# Editing a nanobody against a bacterial cupin

The target was a bacterial cupin type-2 domain-containing protein.

Target sequence: MNIFENLPHIEQNSEYFHTLFQKENIEIVKILSNDLQNGEWYNQSEDEWVVLLEGEAQLEFTESARELKKGDYLFIPAYTKHRVSRTSSNALWLAVHFKPSSG

Starting nanobody, numbered sequentially rather than by an antibody scheme: QVQLQESGGGLVQAGGSLRLSCAASGNLSSYRAAGWYRQAPGKERELVAGIIGGSSTDYADSVKGRFTISRDNAKNTVYLQMNSLKPEDTAVYYCAVSPFVSALYNGDNLYWGQGTQVTVSS

All structures and outcomes here came from comparing computed models, not from measurements.

## Round 1: S29T and S30R

Both CDR1 serines lacked assignable contacts, because the starting nanobody had no reliable pose. The pair of edits was predicted to be beneficial, and the variant became the parent. R30 lay against target Y79, while T29 grazed target W41 through Q44. Arginine against an aromatic ring plausibly helped anchor the loop, though neither edit was tried alone.

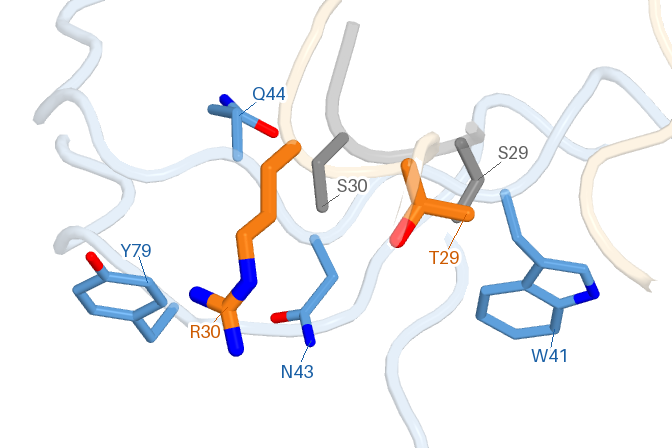
S29T and S30R, with old side chains gray, new ones orange, and target W41, N43, Q44 and Y79 blue. These views use one predicted model apiece and draw its polar contacts as dashes; the text goes by what most predictions agree on, which may be fewer bonds.

## Round 2: R32Q and N106H

In CDR1, R32 formed salt bridges with target E46 and E48, rested on Y42 and H97, and hydrogen-bonded to H97. In CDR3, N106 hydrogen-bonded to target Q22. The variant was predicted to bind far worse and could not be placed reliably. Removing the positive charge beside two glutamates was a likely cause.

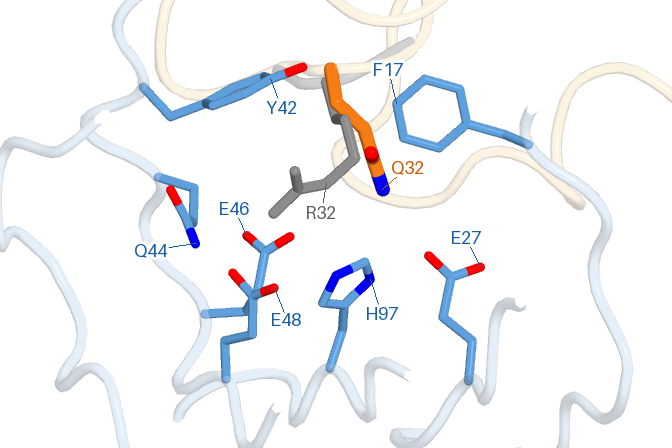
R32Q laid onto the parent's pose, near target Y42, E46, E48 and H97.

## Round 3: T29S and F100V

T29 only skimmed the target, whereas F100 in CDR3 nestled against target N25, I26, E27, H97 and K99. These edits were predicted to be strongly deleterious, leaving no dependable pose. Valine probably could not cover the surface that the ring had covered, though T29S may have contributed.

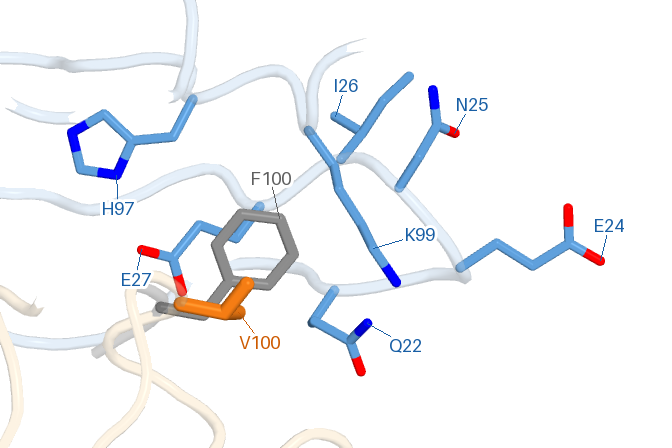
F100V laid onto the parent's pose, near target N25, I26, E27, H97 and K99.

## Round 4: T29S and V101A

The lightly engaged T29 was trimmed along with V101, which touched target F17 and V29 and hydrogen-bonded through its backbone to E27. Predicted binding was far worse, with no credible placement. Alanine may have left that hydrophobic patch underfilled.

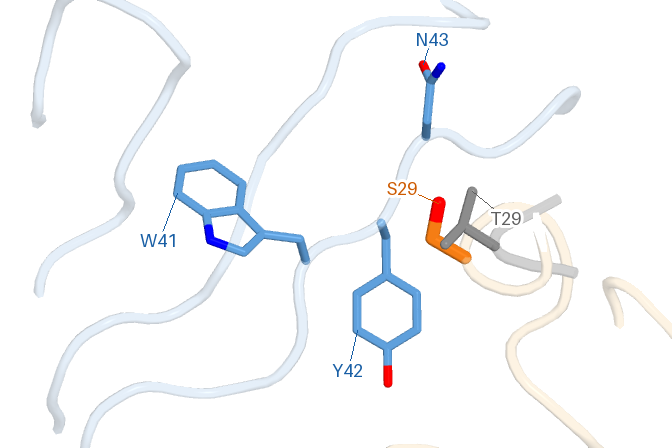
T29S beside target W41, Y42 and N43.

## Round 5: R32K and S102M

R32 paired with target E46 and E48, while S102 lay against target T19 and Q22 and hydrogen-bonded to E27. The combination was predicted to be highly deleterious, and no convincing complex emerged. Lysine kept the charge, so either arginine's flat, multiply hydrogen-bonding tip mattered or methionine fitted poorly.

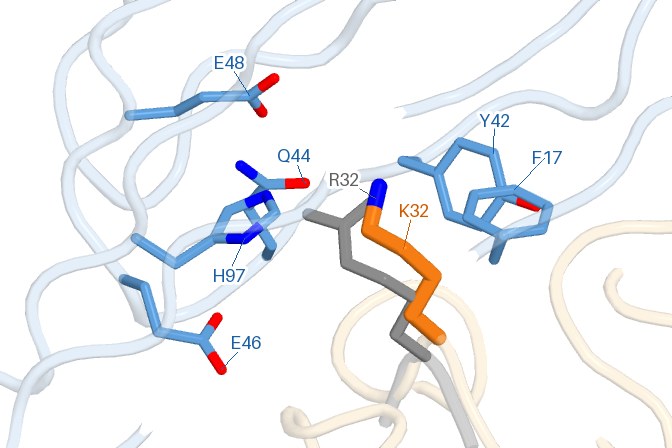
R32K beside target Y42, E46, E48 and H97.

## Round 6: R32Y and S56R

Alongside the salt-bridging R32, this round changed S56 in CDR2, which touched target F17 and hydrogen-bonded to the E15 backbone. The variant was predicted to bind much worse, and its pose was uncertain. Tyrosine could not supply salt bridges, and arginine may have crowded position 56.

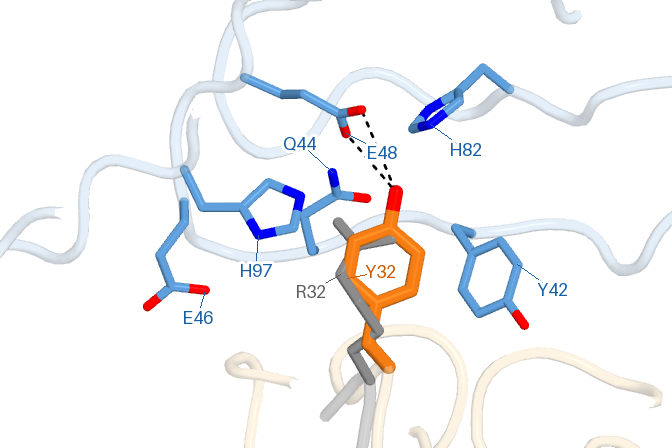
R32Y beside target Y42, E46, E48 and H97.

## Round 7: T29P and S56L

T29 brushed the target's W41–Q44 loop, and S56 met target E15 and F17. The prediction was strongly deleterious, with no trustworthy pose. Proline restricts the backbone and removes its amide hydrogen, while leucine trades a hydroxyl for bulk; either could have been responsible.

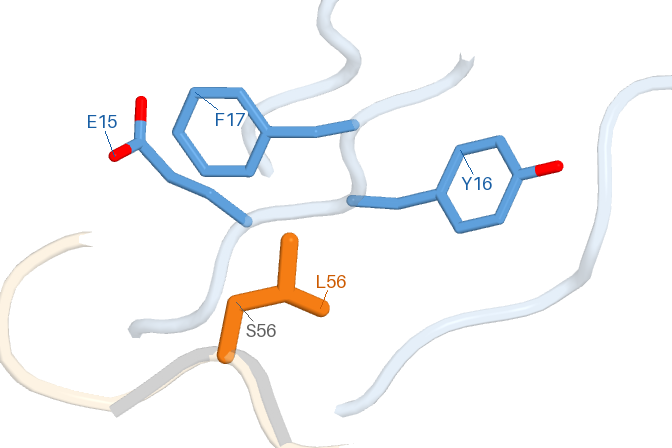
S56L laid onto the parent's pose, near target E15, Y16 and F17.

## Round 8: R32Y and S102T

R32 engaged target E46 and E48, and S102 bonded to target E27. Binding was predicted to be far worse, and no new contacts could be assigned. Since threonine retained a hydroxyl, suspicion fell mainly on the lost arginine.

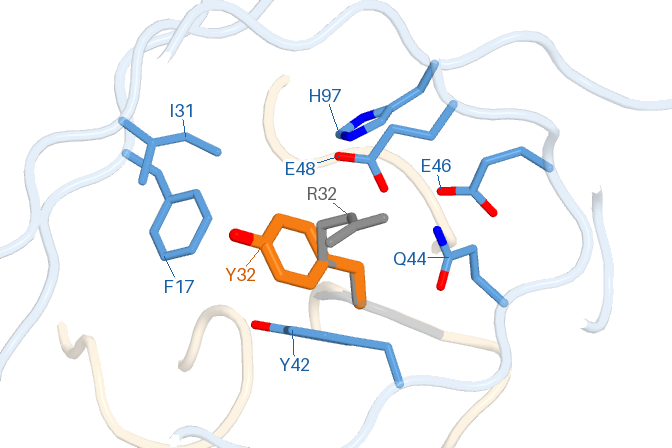
R32Y laid onto the parent's pose, near target Y42, E46, E48 and H97.

## Round 9: S56K and V101A

S56 and V101 both leaned on target F17. Editing them together was predicted to be very deleterious, and the nanobody found no reliable position. A longer side chain at one site and a shorter one at the other may have spoiled the fit around that ring.

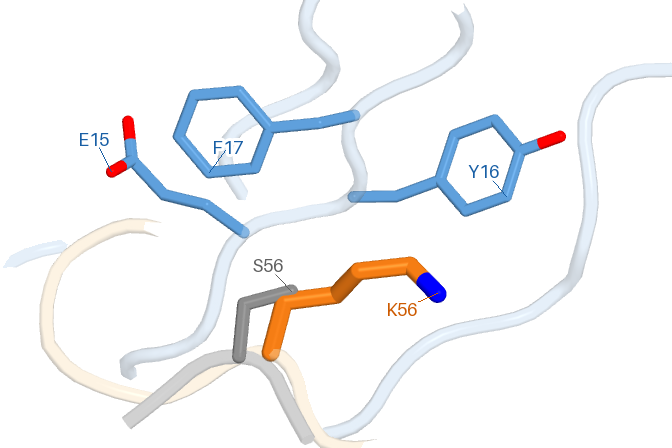
S56K beside target E15, Y16 and F17.

## Round 10: P99G and S102H

In CDR3, P99 grazed target E27, S45 and E46, while S102 touched target T19 and Q22 and bonded to E27. This variant was predicted to bind far better and became the parent.

H102 kept serine's contacts, and G99 remained marginal. Elsewhere, T29 settled against target Y42 and F100 against target E46, while N106 lost its bond to target Q22. The local contacts did not explain so large a gain; perhaps replacing the rigid proline let the loop seat better.

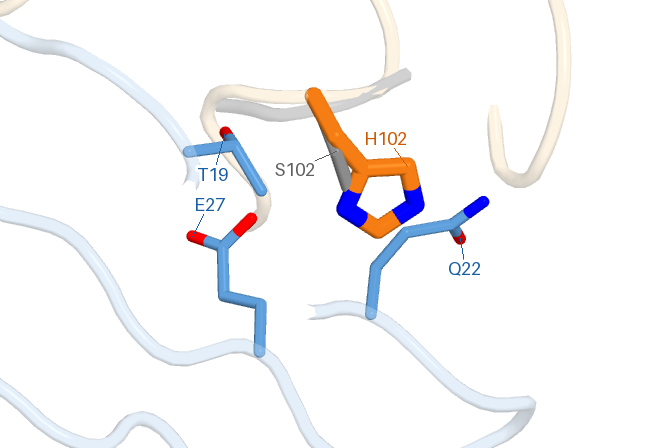
S102H beside target T19, Q22 and E27.

## Round 11: G54K and N109Y

G54 in CDR2 made faint contact with target E40 and Y42, as did N109 in CDR3 with target E24 and K99. The edits were predicted to be neutral and were not kept. K54 formed a salt bridge with target E40, and Y109 lay against target E24 and K99, bonding to the E24 backbone. F100 lost its packing against target I26, possibly offsetting those gains.

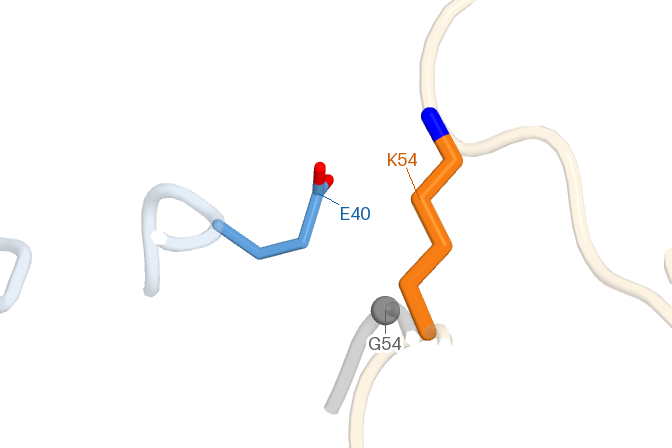
G54K beside target E40.

## Round 12: G54S and G99S

Both glycines made only light contact, G54 with target E40 and Y42, and G99 with target E27 and E46. The serines were predicted to be deleterious. S54 met target E40 and S99 hydrogen-bonded to target E46, but F100 again drew away from target I26. Added side chains may have disturbed loop shapes that glycine allowed.

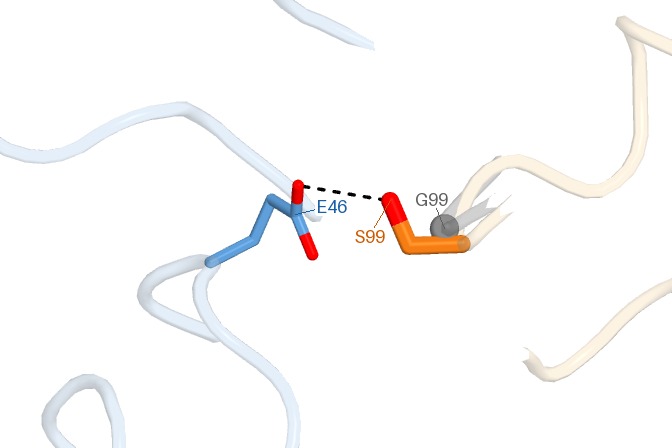
G99S beside target E46.

## Round 13: T29S and S56N

T29 rested on target Y42 and paired backbone to backbone with N43; S56 touched target F17 and bonded to the E15 backbone. The variant was predicted to bind worse. S29 kept the backbone bond but lost the packing, suggesting that threonine's methyl group was useful. N56 shifted its hydrogen bond to the target's F17 backbone, and N109 gained one to the target's E24 backbone.

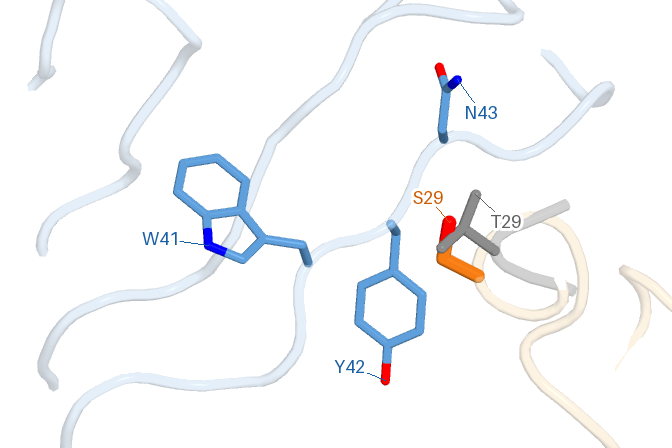
T29S beside target W41, Y42 and N43.

## Round 14: S55G and V101F

S55 in CDR2 skimmed target N13 and S14, and V101 sat on target F17 and V29. The pair was predicted to be severely deleterious, with no dependable pose. Phenylalanine may have been too large where alanine had seemed too small, although neither was tried alone.

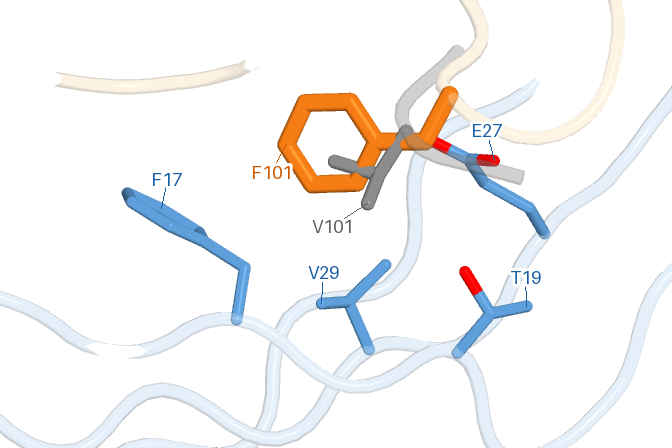
V101F beside target F17, T19, E27 and V29.

## Round 15: S56G and N106S

S56 contacted target E15 and F17, while N106 only brushed target Q22. These edits were predicted to be beneficial and were carried forward.

Both new residues made little contact. However, S55 gained a backbone-to-backbone bond with target E15, T29 closed against target N43, and H102 traded its side-chain bond to target E27 for packing. Glycine may have let the neighboring backbone approach, consistent with the poorer showing of every variant that enlarged position 56.

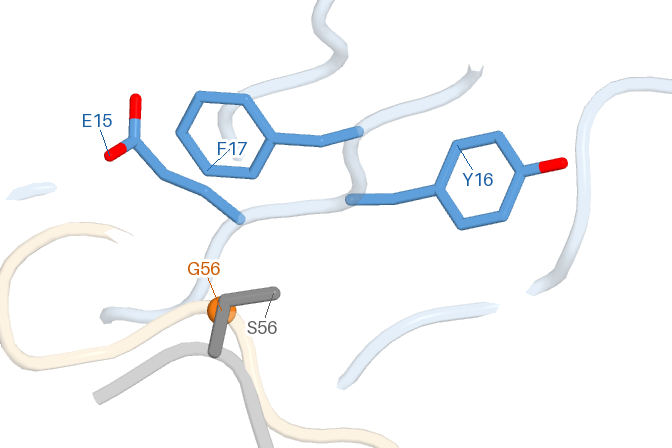
S56G beside target E15, Y16 and F17.

## Round 16: T29N and F100Y

T29 lay against target Y42 and N43, and F100 against target N25, I26, E27, E46, H97 and K99. Predicted binding was worse. N29 retained only its backbone bond. Y100 bonded to the target's N25 backbone but lost I26, H97 and K99, and S55 lost its bond to target E15. New hydrogen bonds from R32 and G53, to target Q44 and Y42 respectively, apparently did not repay the lost packing.

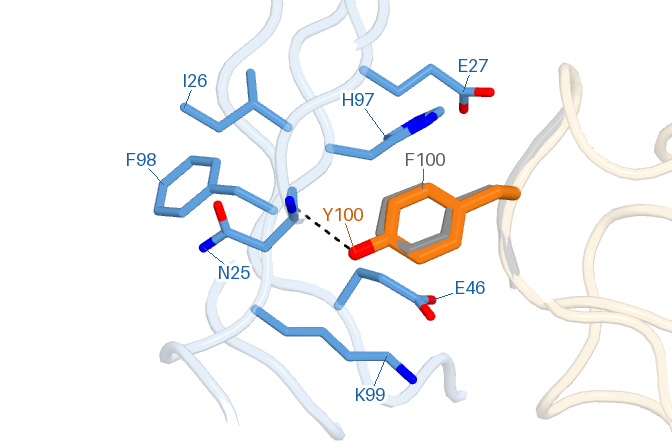
F100Y beside target N25, I26, E27, E46, H97 and K99.

## Round 17: T29S and H102S

T29 touched target Y42 and N43; H102 touched target T19, Q22 and E27, with a side-chain bond to Q22. Restoring both serines was predicted to be deleterious. S29 lost its packing, S102 bonded to target E27 in place of Q22, and S55 lost its bond to target E15. The smaller residues probably fitted less snugly.

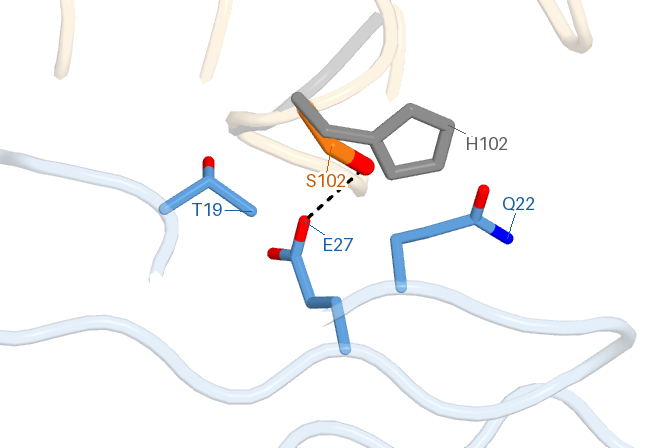
H102S beside target T19, Q22 and E27.

## Round 18: R30N and H102T

R30 lay on target Y79 and bonded to the N43 backbone, while H102 bonded to target Q22. The variant was predicted to bind far worse. N30 made only glancing contacts, and T102 kept histidine's packing partners but lost the bond to target Q22. T29's packing against target N43 and S55's bond to target E15 also disappeared. Losing arginine's reach plausibly mattered, though the effects could not be separated.

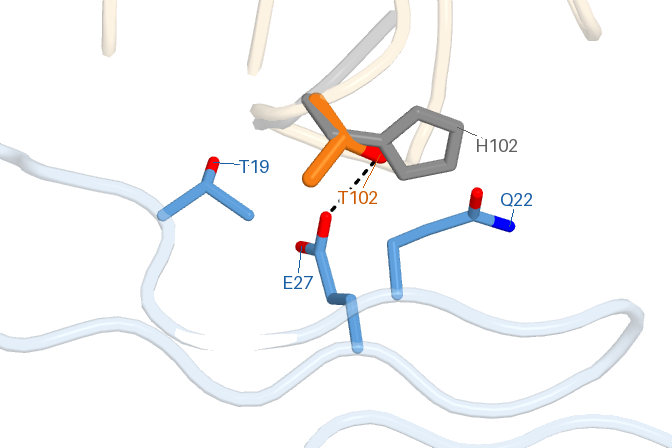
H102T beside target T19, Q22 and E27.

## Round 19: I52V and S55R

In CDR2, I52 rested on target F17, and S55 paired backbone to backbone with target E15. The edits were predicted to be beneficial and were kept.

Both contacts survived. R55 also lay along target N13, S14 and L36, hydrogen-bonded to N13 and the backbones of Q37 and N38, and formed a salt bridge with E40. Binder G54 gained a backbone bond to target E40. Arginine's length and hydrogen-bond donors probably suited this polar, acidic patch, though V52 may also have helped.

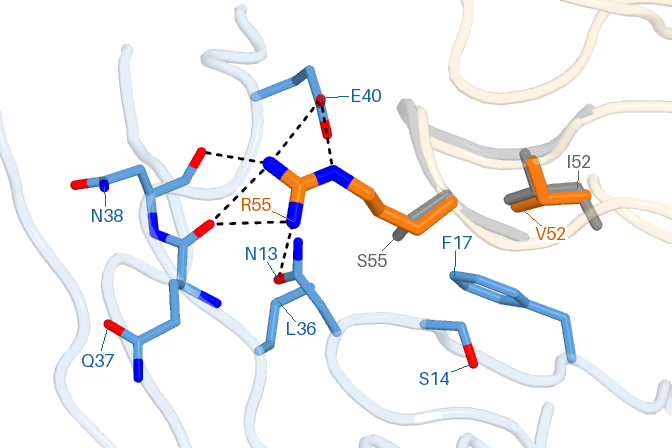
S55R and I52V beside target N13, S14, F17, L36, Q37, N38 and E40.

## What this target wants from a binder

The round 19 design was the best overall, predicted to bind far better than the start and with a confident modelled interface. It carried S29T, S30R, I52V, S55R, S56G, P99G, S102H and N106S.

Final sequence: QVQLQESGGGLVQAGGSLRLSCAASGNLTRYRAAGWYRQAPGKERELVAGIVGGRGTDYADSVKGRFTISRDNAKNTVYLQMNSLKPEDTAVYYCAVSGFVHALYSGDNLYWGQGTQVTVSS

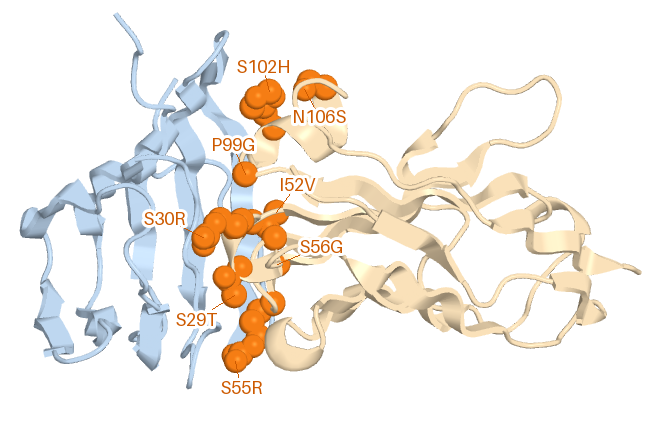
The final complex, with the target pale blue, the binder pale orange, and side chains differing from the start as orange spheres.

Because edits came in pairs, the preferences at single positions are inferences. The predictions favored three binder arginines: R30 against target Y79, R32 at target E48 and H97, and R55 reaching target E40 and nearby backbone. They also favored closely fitted packing, with T29 on target Y42, F100 among target I26, H97 and K99, and medium aliphatic residues at binder positions 52 and 101 on target F17. At position 102, histidine combined packing with a hydrogen bond to target Q22.

Backbone hydrogen bonds to target E15, E27 and N43 tied in all three loops, and glycine was favored at binder positions 56 and 99. The predictions disfavored variants that replaced T29, R30, R32 or F100, resized V101, or enlarged position 56. Extra polar contacts brought no predicted gain when F100 lost packing at the same time.